# Side-chain swaps in a minibinder against an Allomuricauda DUF1330 protein

The target was a DUF1330 domain-containing protein from an unclassified Allomuricauda, possibly a single domain of it. Its site consisted of a helical surface with adjoining loops and strands. All structures and binding outcomes here were computed, and none was measured.

Target sequence: MESFISVNQDEFQKFRNEVGTGPLVMLNLLKYREVVEETGETGKAAYSAYLNAAAPFLEKVDAQVLFFGTPEHMLIGPQDQEWWDAVIVVQYNSFADFYTMATAEGYPSHLRARALSDSRLIHCKPIR

Starting binder, 81 residues: NLEDILQQMTMEELEELYERLQEALEALERLAAENGGGSSDELNELIMQLVVLKMEVRNVMRRKARRRSRRFRGRFHHRNQ

On the target, the helical surface ran from K44 to K60, followed by loop residues D62 and A63 and strand residues Q64, V65 and F68. The binder faced it with helices 2 and 3. Each candidate was compared with the parent sequence, meaning the best design up to that point, and every swap was in the binder.

## 1. Y18->F

With Y18->F, predicted binding went down. In helix 2, the tyrosine had both rested against and hydrogen-bonded to target E59. Phenylalanine kept the ring contact but lacked the hydroxyl, so the missing bond was the likely cost. Y18 was retained.

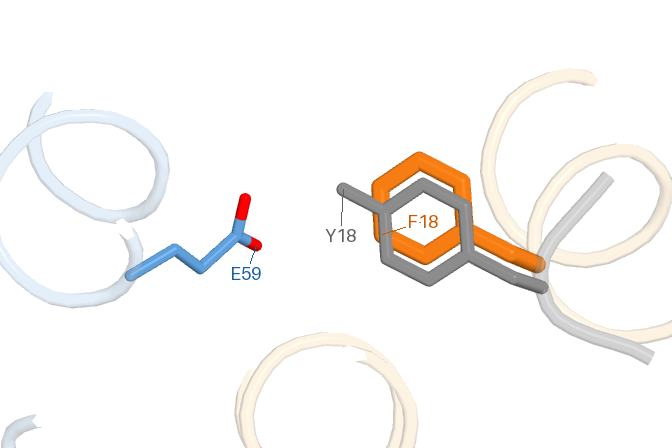
Y18->F beside target E59, with the old side chain in gray, the new one in orange and target residues in blue. Each close-up shows one of several predicted models, with close polar atoms joined by dashes; the text follows the consensus of the predictions, so the two can differ.

## 2. N59->H

The N59->H variant's predicted affinity rose above the parent's. This helix 3 asparagine had hydrogen-bonded to the backbone of target A63. Histidine instead bonded to target D62 and Q64 and lay against Q64. Its polar ring apparently suited this loop-to-strand junction, outweighing small packing losses at target A55 and K60. This candidate became the parent sequence.

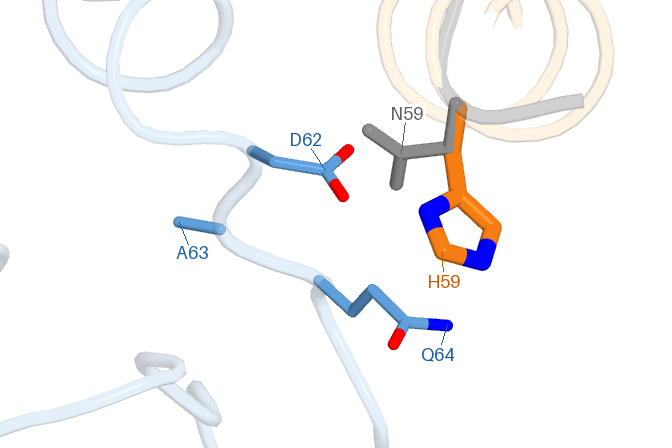
N59->H with target D62, A63 and Q64.

## 3. R62->H

When R62->H was made, modelled recognition of the target continued essentially unaltered. The helix 3 arginine had formed a salt bridge with target D62 and a hydrogen bond to the backbone of target E59. Histidine merely leaned on D62, suggesting that those polar links contributed little net benefit. The swap was not adopted.

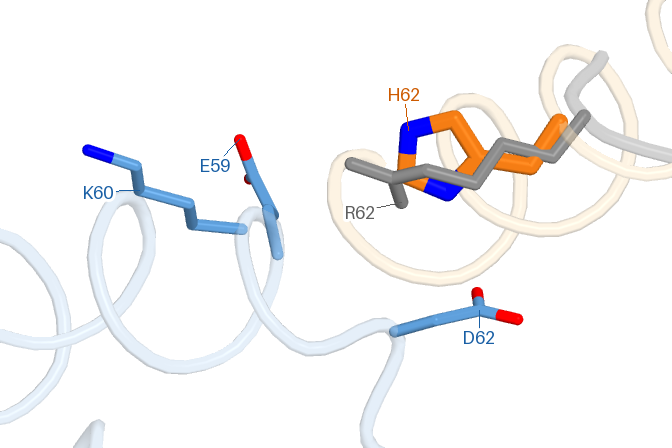
R62->H with target E59, K60 and D62.

## 4. Y18->Q, E29->R, I47->V and M48->K

After Y18->Q, E29->R, I47->V and M48->K, predicted binding deteriorated sharply, and the binder could not be placed reliably. In the parent, Y18 and E29 of helix 2 bonded to target E59 and N52, while I47 of helix 3 touched target S48. Neighbouring M48 lay against target K44, S48, L51 and F68. A charge in that partly hydrophobic patch was plausibly costly, but no swap was isolated, and all were discarded.

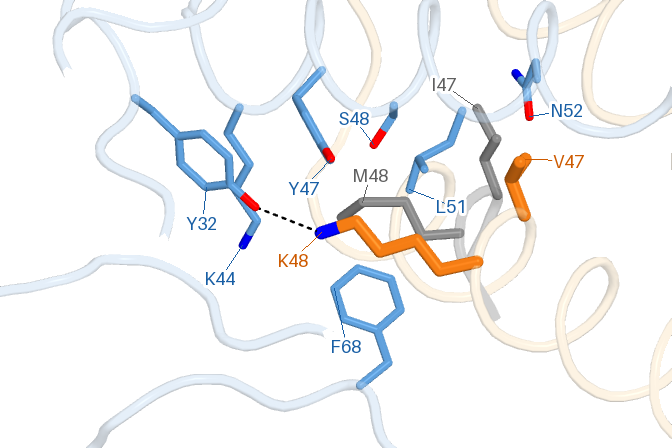
M48->K and I47->V near target K44, S48, L51 and F68.

## 5. Y18->H, L25->K, E29->Y and D41->Q

Bearing Y18->H, L25->K, E29->Y and D41->Q, the binder was predicted to bind much less strongly. In helix 2, H18 lost hold of target E59, and Y29 gave up a hydrogen bond to target N52 for contact with target A49. Binder K25 and, in helix 3, Q41 turned glancing contacts into hydrogen bonds with target N52 and K44, respectively. These apparently failed to compensate, and the parent stood.

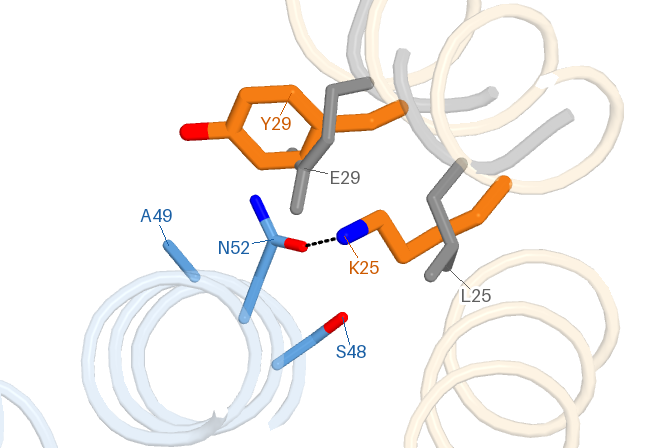
E29->Y and L25->K with target S48, A49 and N52.

## 6. N44->S, V51->T, R58->A and H59->R

With N44->S, V51->T, R58->A and H59->R, all in helix 3, computed binding stayed about level. Binder S44 kept target K44 but lost A45. T51, shaped like valine, still met target L51 and N52, and A58 still reached target E59. Binder R59 bonded to target Q64 but not D62. Most contacts survived, consistent with tolerance, although opposing effects could have cancelled. None was carried forward.

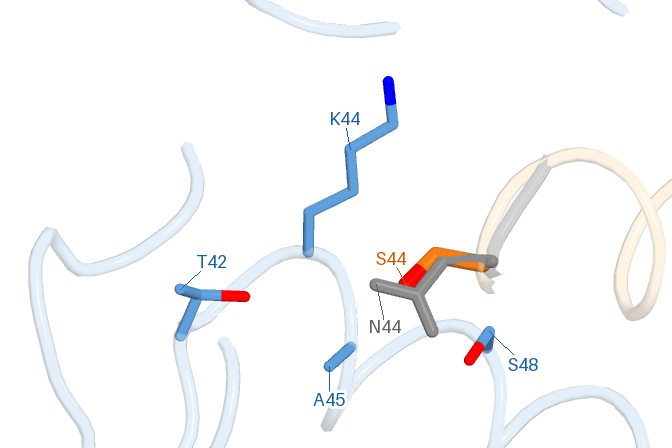
N44->S near target K44, A45 and S48.

## 7. Y18->W, V51->I, M55->I and R62->S

For the variant with Y18->W, V51->I, M55->I and R62->S, predicted affinity sank below the parent's. Binder W18 preserved the hydrogen bond to target E59, and I51 kept valine's partners. In helix 3, I55 retained target L58 and exchanged E59 and V65 for A55, while the short S62 lost arginine's polar links and only grazed target D62. The contacts singled out no cause, and the set was dropped.

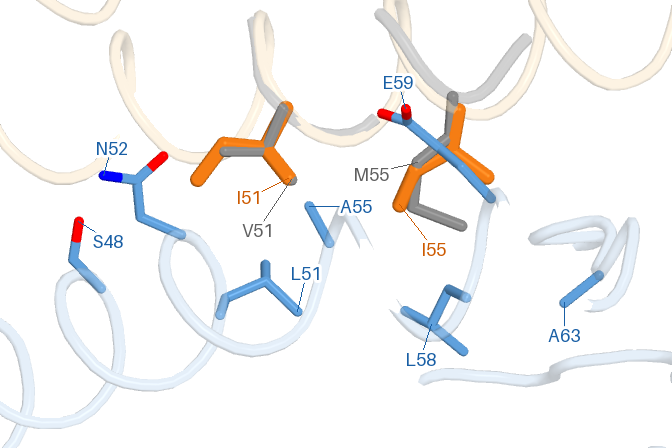
M55->I and V51->I near target L51, N52, A55 and L58.

## 8. Y18->R

Once Y18->R was made, modelled recognition deteriorated. Arginine might have paired with the acidic target E59, yet it made no lasting contact, and binder R58 also lost touch with that residue. The rigid tyrosine probably positioned its hydrogen-bond donor better than a flexible chain could. Y18 stayed.

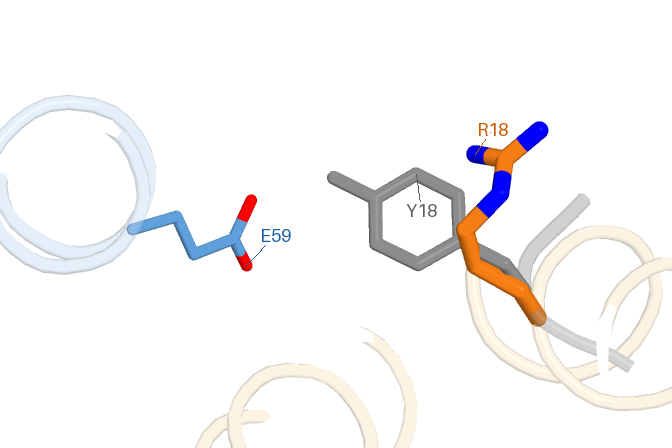
Y18->R beside target E59.

## 9. M48->H, V52->K, K54->Y and M55->H

Following M48->H, V52->K, K54->Y and M55->H, predicted binding deteriorated greatly, leaving no trustworthy model of the complex. In the parent's helix 3, M48, V52 and M55 had together covered target L51, L58, V65 and F68, while K54 formed a salt bridge with target E59. Polar groups on that hydrophobic surface, along with removal of the ion pair, offered a likely collective explanation. The parent was kept.

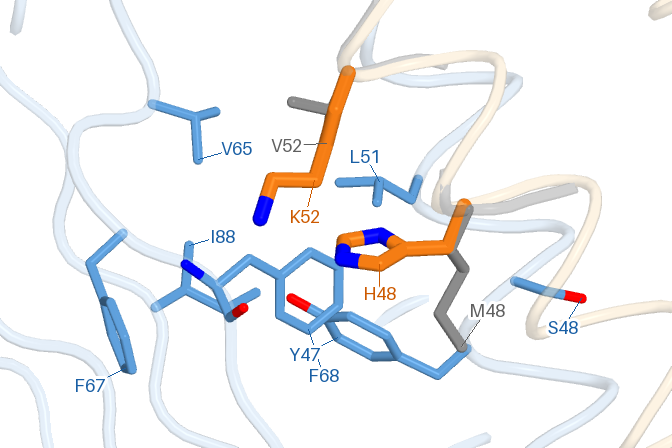
M48->H and V52->K near target L51, V65 and F68, with the variant laid onto the earlier design's pose.

## 10. R58->A

Carrying R58->A alone, the binder was expected to bind with roughly unchanged strength. This helix 3 arginine had rested against target E59 without forming a salt bridge, and alanine still touched it. The long, charged side chain therefore seemed dispensable, though the swap was not adopted.

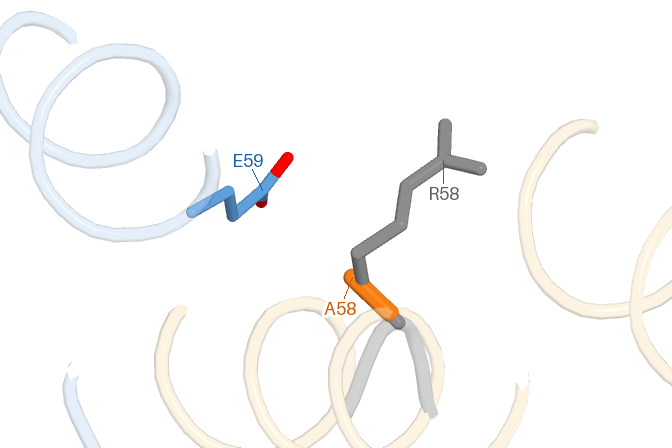
R58->A beside target E59.

## 11. M55->L

With M55->L, predicted binding stayed about where it was. Methionine had contacted target L58, E59 and V65 from helix 3, and leucine kept the first two while trading V65 for target A55. A branched hydrophobic side chain apparently filled this space comparably well. The parent sequence was unchanged.

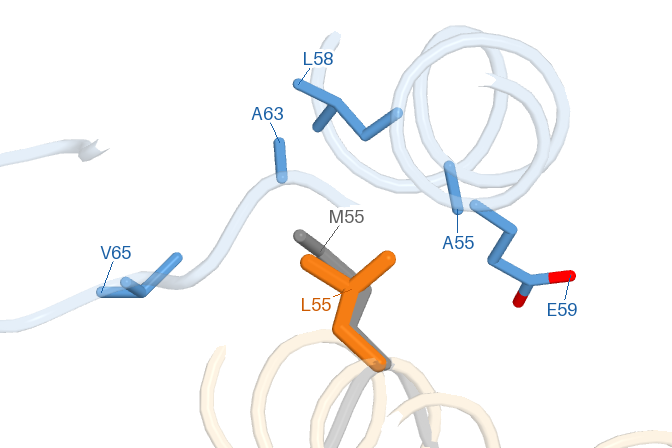
M55->L with target A55, L58, E59 and V65.

## 12. L25->N, E29->Y, D41->Q and M55->K

The variant combining L25->N, E29->Y, D41->Q and M55->K fell far below the parent in predicted affinity, with no dependable binding geometry. Binder L25 and D41 had only brushed the target, whereas E29 had bonded to target N52 and M55 had covered target L58 and V65. Lysine against those nonpolar residues was one suspect, but E29->Y and D41->Q had also appeared in candidate 5. All four were discarded.

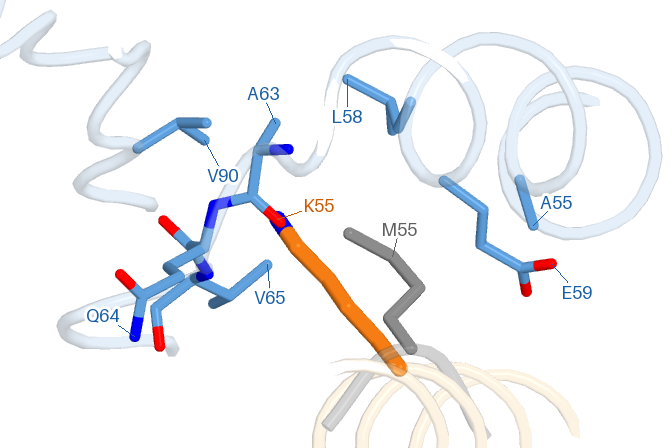
M55->K near target L58, E59 and V65, with the variant laid onto the earlier design's pose.

## 13. M55->P

When M55->P was introduced, computed recognition deteriorated severely. Proline touched only target E59, abandoning methionine's contacts with target L58 and V65. It also lacks the backbone amide hydrogen that a helix uses, so distortion of helix 3 may have compounded the lost packing. The swap was rejected.

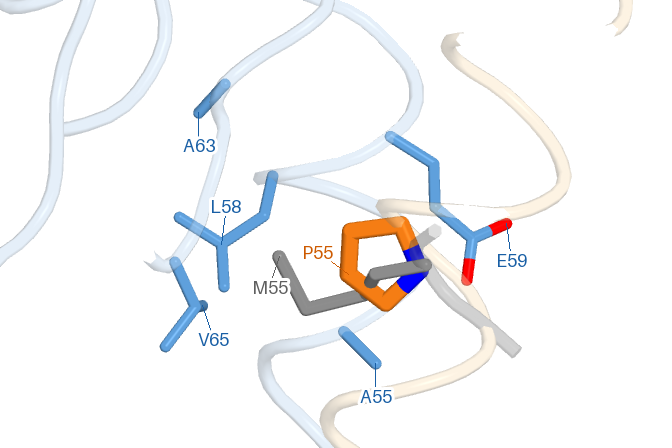
M55->P with target L58, E59 and V65.

## 14. L25->N

After L25->N alone, predicted binding deteriorated. The helix 2 leucine had only skimmed target N52, whereas asparagine hydrogen-bonded to it, so the direct contacts did not explain the decline. Binder I47 lost its contact with target S48, and leucine's stronger helix preference may also have mattered. L25 was retained.

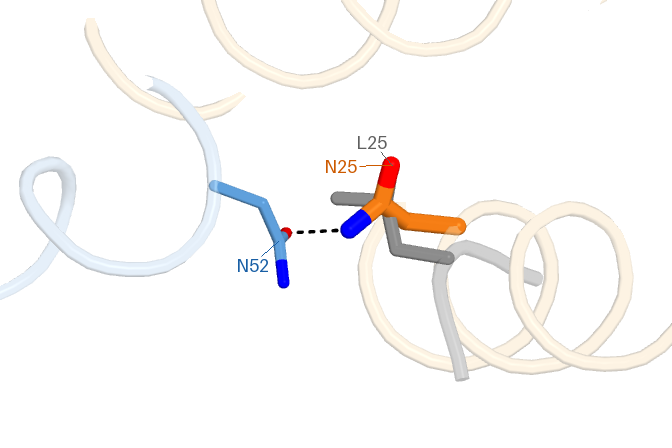
L25->N beside target N52.

## 15. E29->Q, G37->L, E45->M and V52->A

Bearing E29->Q, G37->L, E45->M and V52->A, the binder was predicted to bind less strongly. Binder Q29 lost the hydrogen bond to target N52, and L37, in a loop, lost glycine's faint contacts. In helix 3, M45 could not form the salt bridge with target K44, and A52 no longer reached target V65 and F68. Any of these losses could have contributed, and the parent stood.

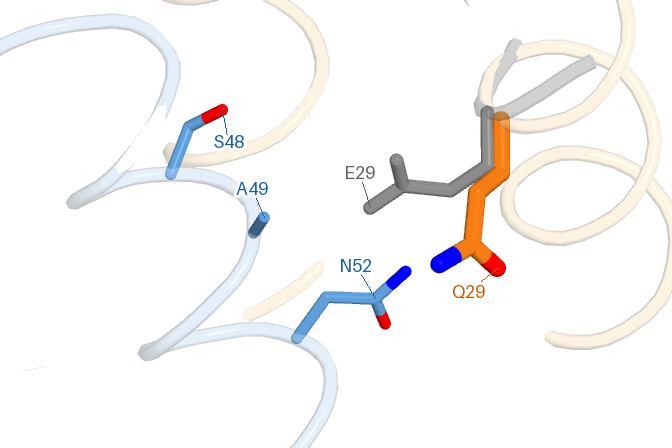
E29->Q with target S48, A49 and N52.

## 16. V51->N

With V51->N, modelled binding went down. This helix 3 valine had nestled against target L51 and N52. Asparagine bonded to N52 and touched target A55 but left L51, while binder E29 lost its own bond to N52. Despite other new contacts, including a salt bridge from binder R58 to target E59, valine's shape seemed more valuable, as threonine's tolerance in candidate 6 also suggested. V51 stayed.

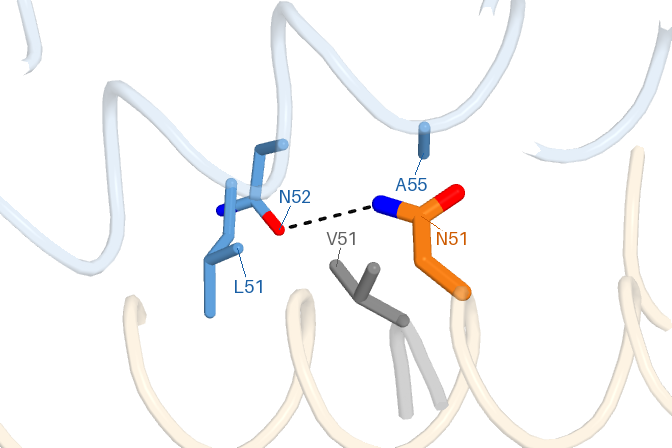
V51->N with target L51, N52 and A55.

## 17. E56->K

The E56->K variant's predicted affinity stayed about level with the parent's. The helix 3 glutamate had made no persistent contact, and lysine only grazed target Q64. Reversing the charge probably mattered little because the position lay at the interface's edge. The swap was not kept.

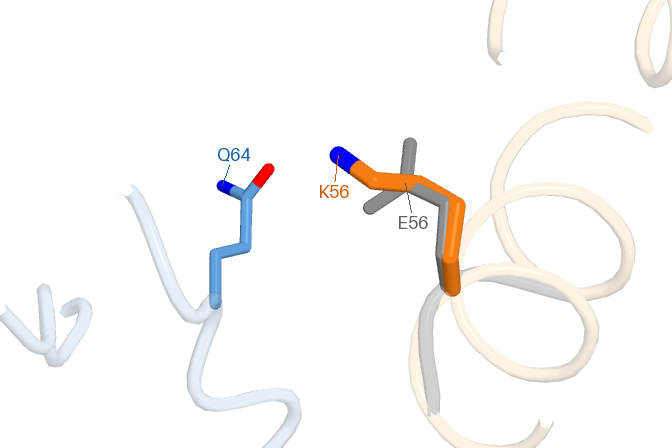
E56->K beside target Q64.

## 18. N44->S, E45->D, M55->I and N80->F

When N44->S, E45->D, M55->I and N80->F were made in helix 3, predicted recognition improved. Binder S44 kept target K44 but lost A45, and the shorter D45 preserved the salt bridge to K44 with less packing. I55 settled against target A55 and L58, leaving E59 and V65, while position 80 remained out of contact. These contacts did not account for the gain, and no swap could be credited alone, particularly as N44->S and M55->I had appeared in level and weaker candidates, respectively. All four entered the parent sequence.

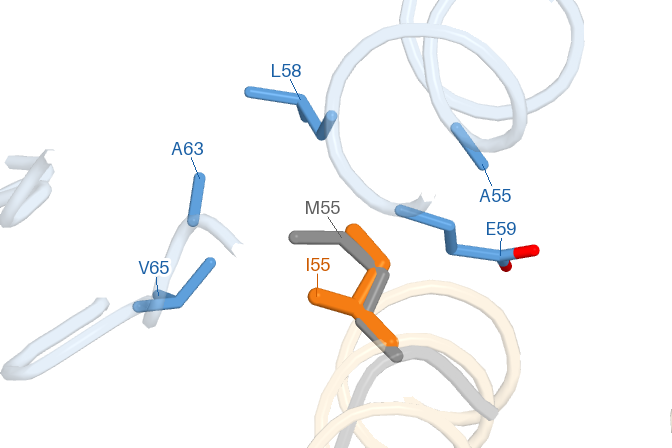
M55->I with target A55, L58, E59 and V65.

## 19. Q81->D

After Q81->D, predicted binding remained comparable. Neither glutamine nor aspartate engaged the target from the binder's C-terminal position, so the added charge presumably had nothing to act on. The parent was retained.

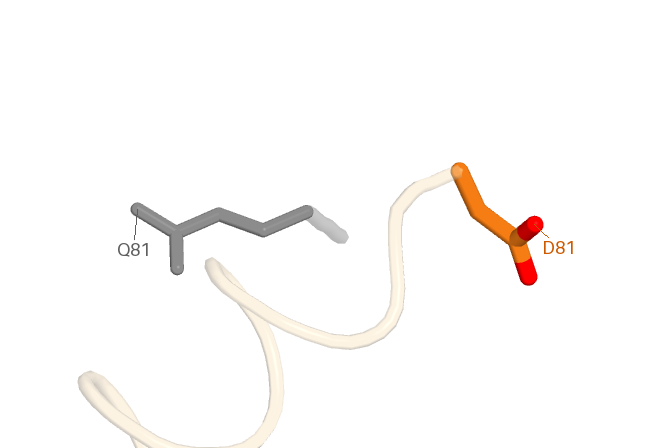
Q81->D, with the old binder laid onto the new pose and no target residue near enough to be drawn.

## What the predictions favored

The best design was candidate 18, carrying N44->S, E45->D, M55->I, N59->H and N80->F. Its interface was modelled with confidence, and its predicted binding was far better than that of the starting binder.

Final sequence: NLEDILQQMTMEELEELYERLQEALEALERLAAENGGGSSDELSDLIMQLVVLKIEVRHVMRRKARRRSRRFRGRFHHRFQ

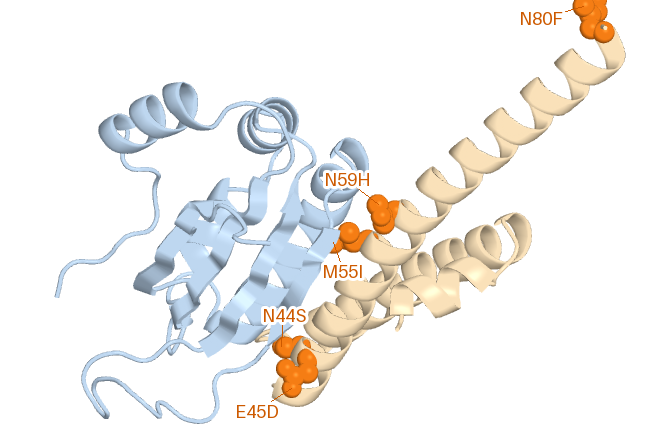
The final complex, with the target in pale blue, the binder in pale orange and side chains that differ from the start as orange spheres.

The predictions favored a hydrophobic stripe on helix 3, with binder M48, V51, V52 and position 55 covering target L51, A55, L58, V65 and F68. Position 55 accepted methionine, leucine or, in combination, isoleucine, and position 51 appeared to want a compact, branched side chain.

Around that stripe, they favored well-placed polar partners: binder Y18 and K54 for target E59, H59 for target D62 and Q64, E29 for target N52, and an acid at position 45 for target K44. Single swaps supported Y18 and H59, along with leucine at position 25, whereas the case for K54, E29 and the acid rested on contacts and combined swaps. Binder positions 56, 58, 62 and 81 tolerated the single swaps tried.

The predictions argued against proline at position 55, phenylalanine or arginine at position 18 and, on the evidence of combined swaps, lysine or histidine within the hydrophobic stripe. They also disfavored asparagine at positions 25 and 51, where replacing a nonpolar side chain weakened modelled binding even though it added a hydrogen bond.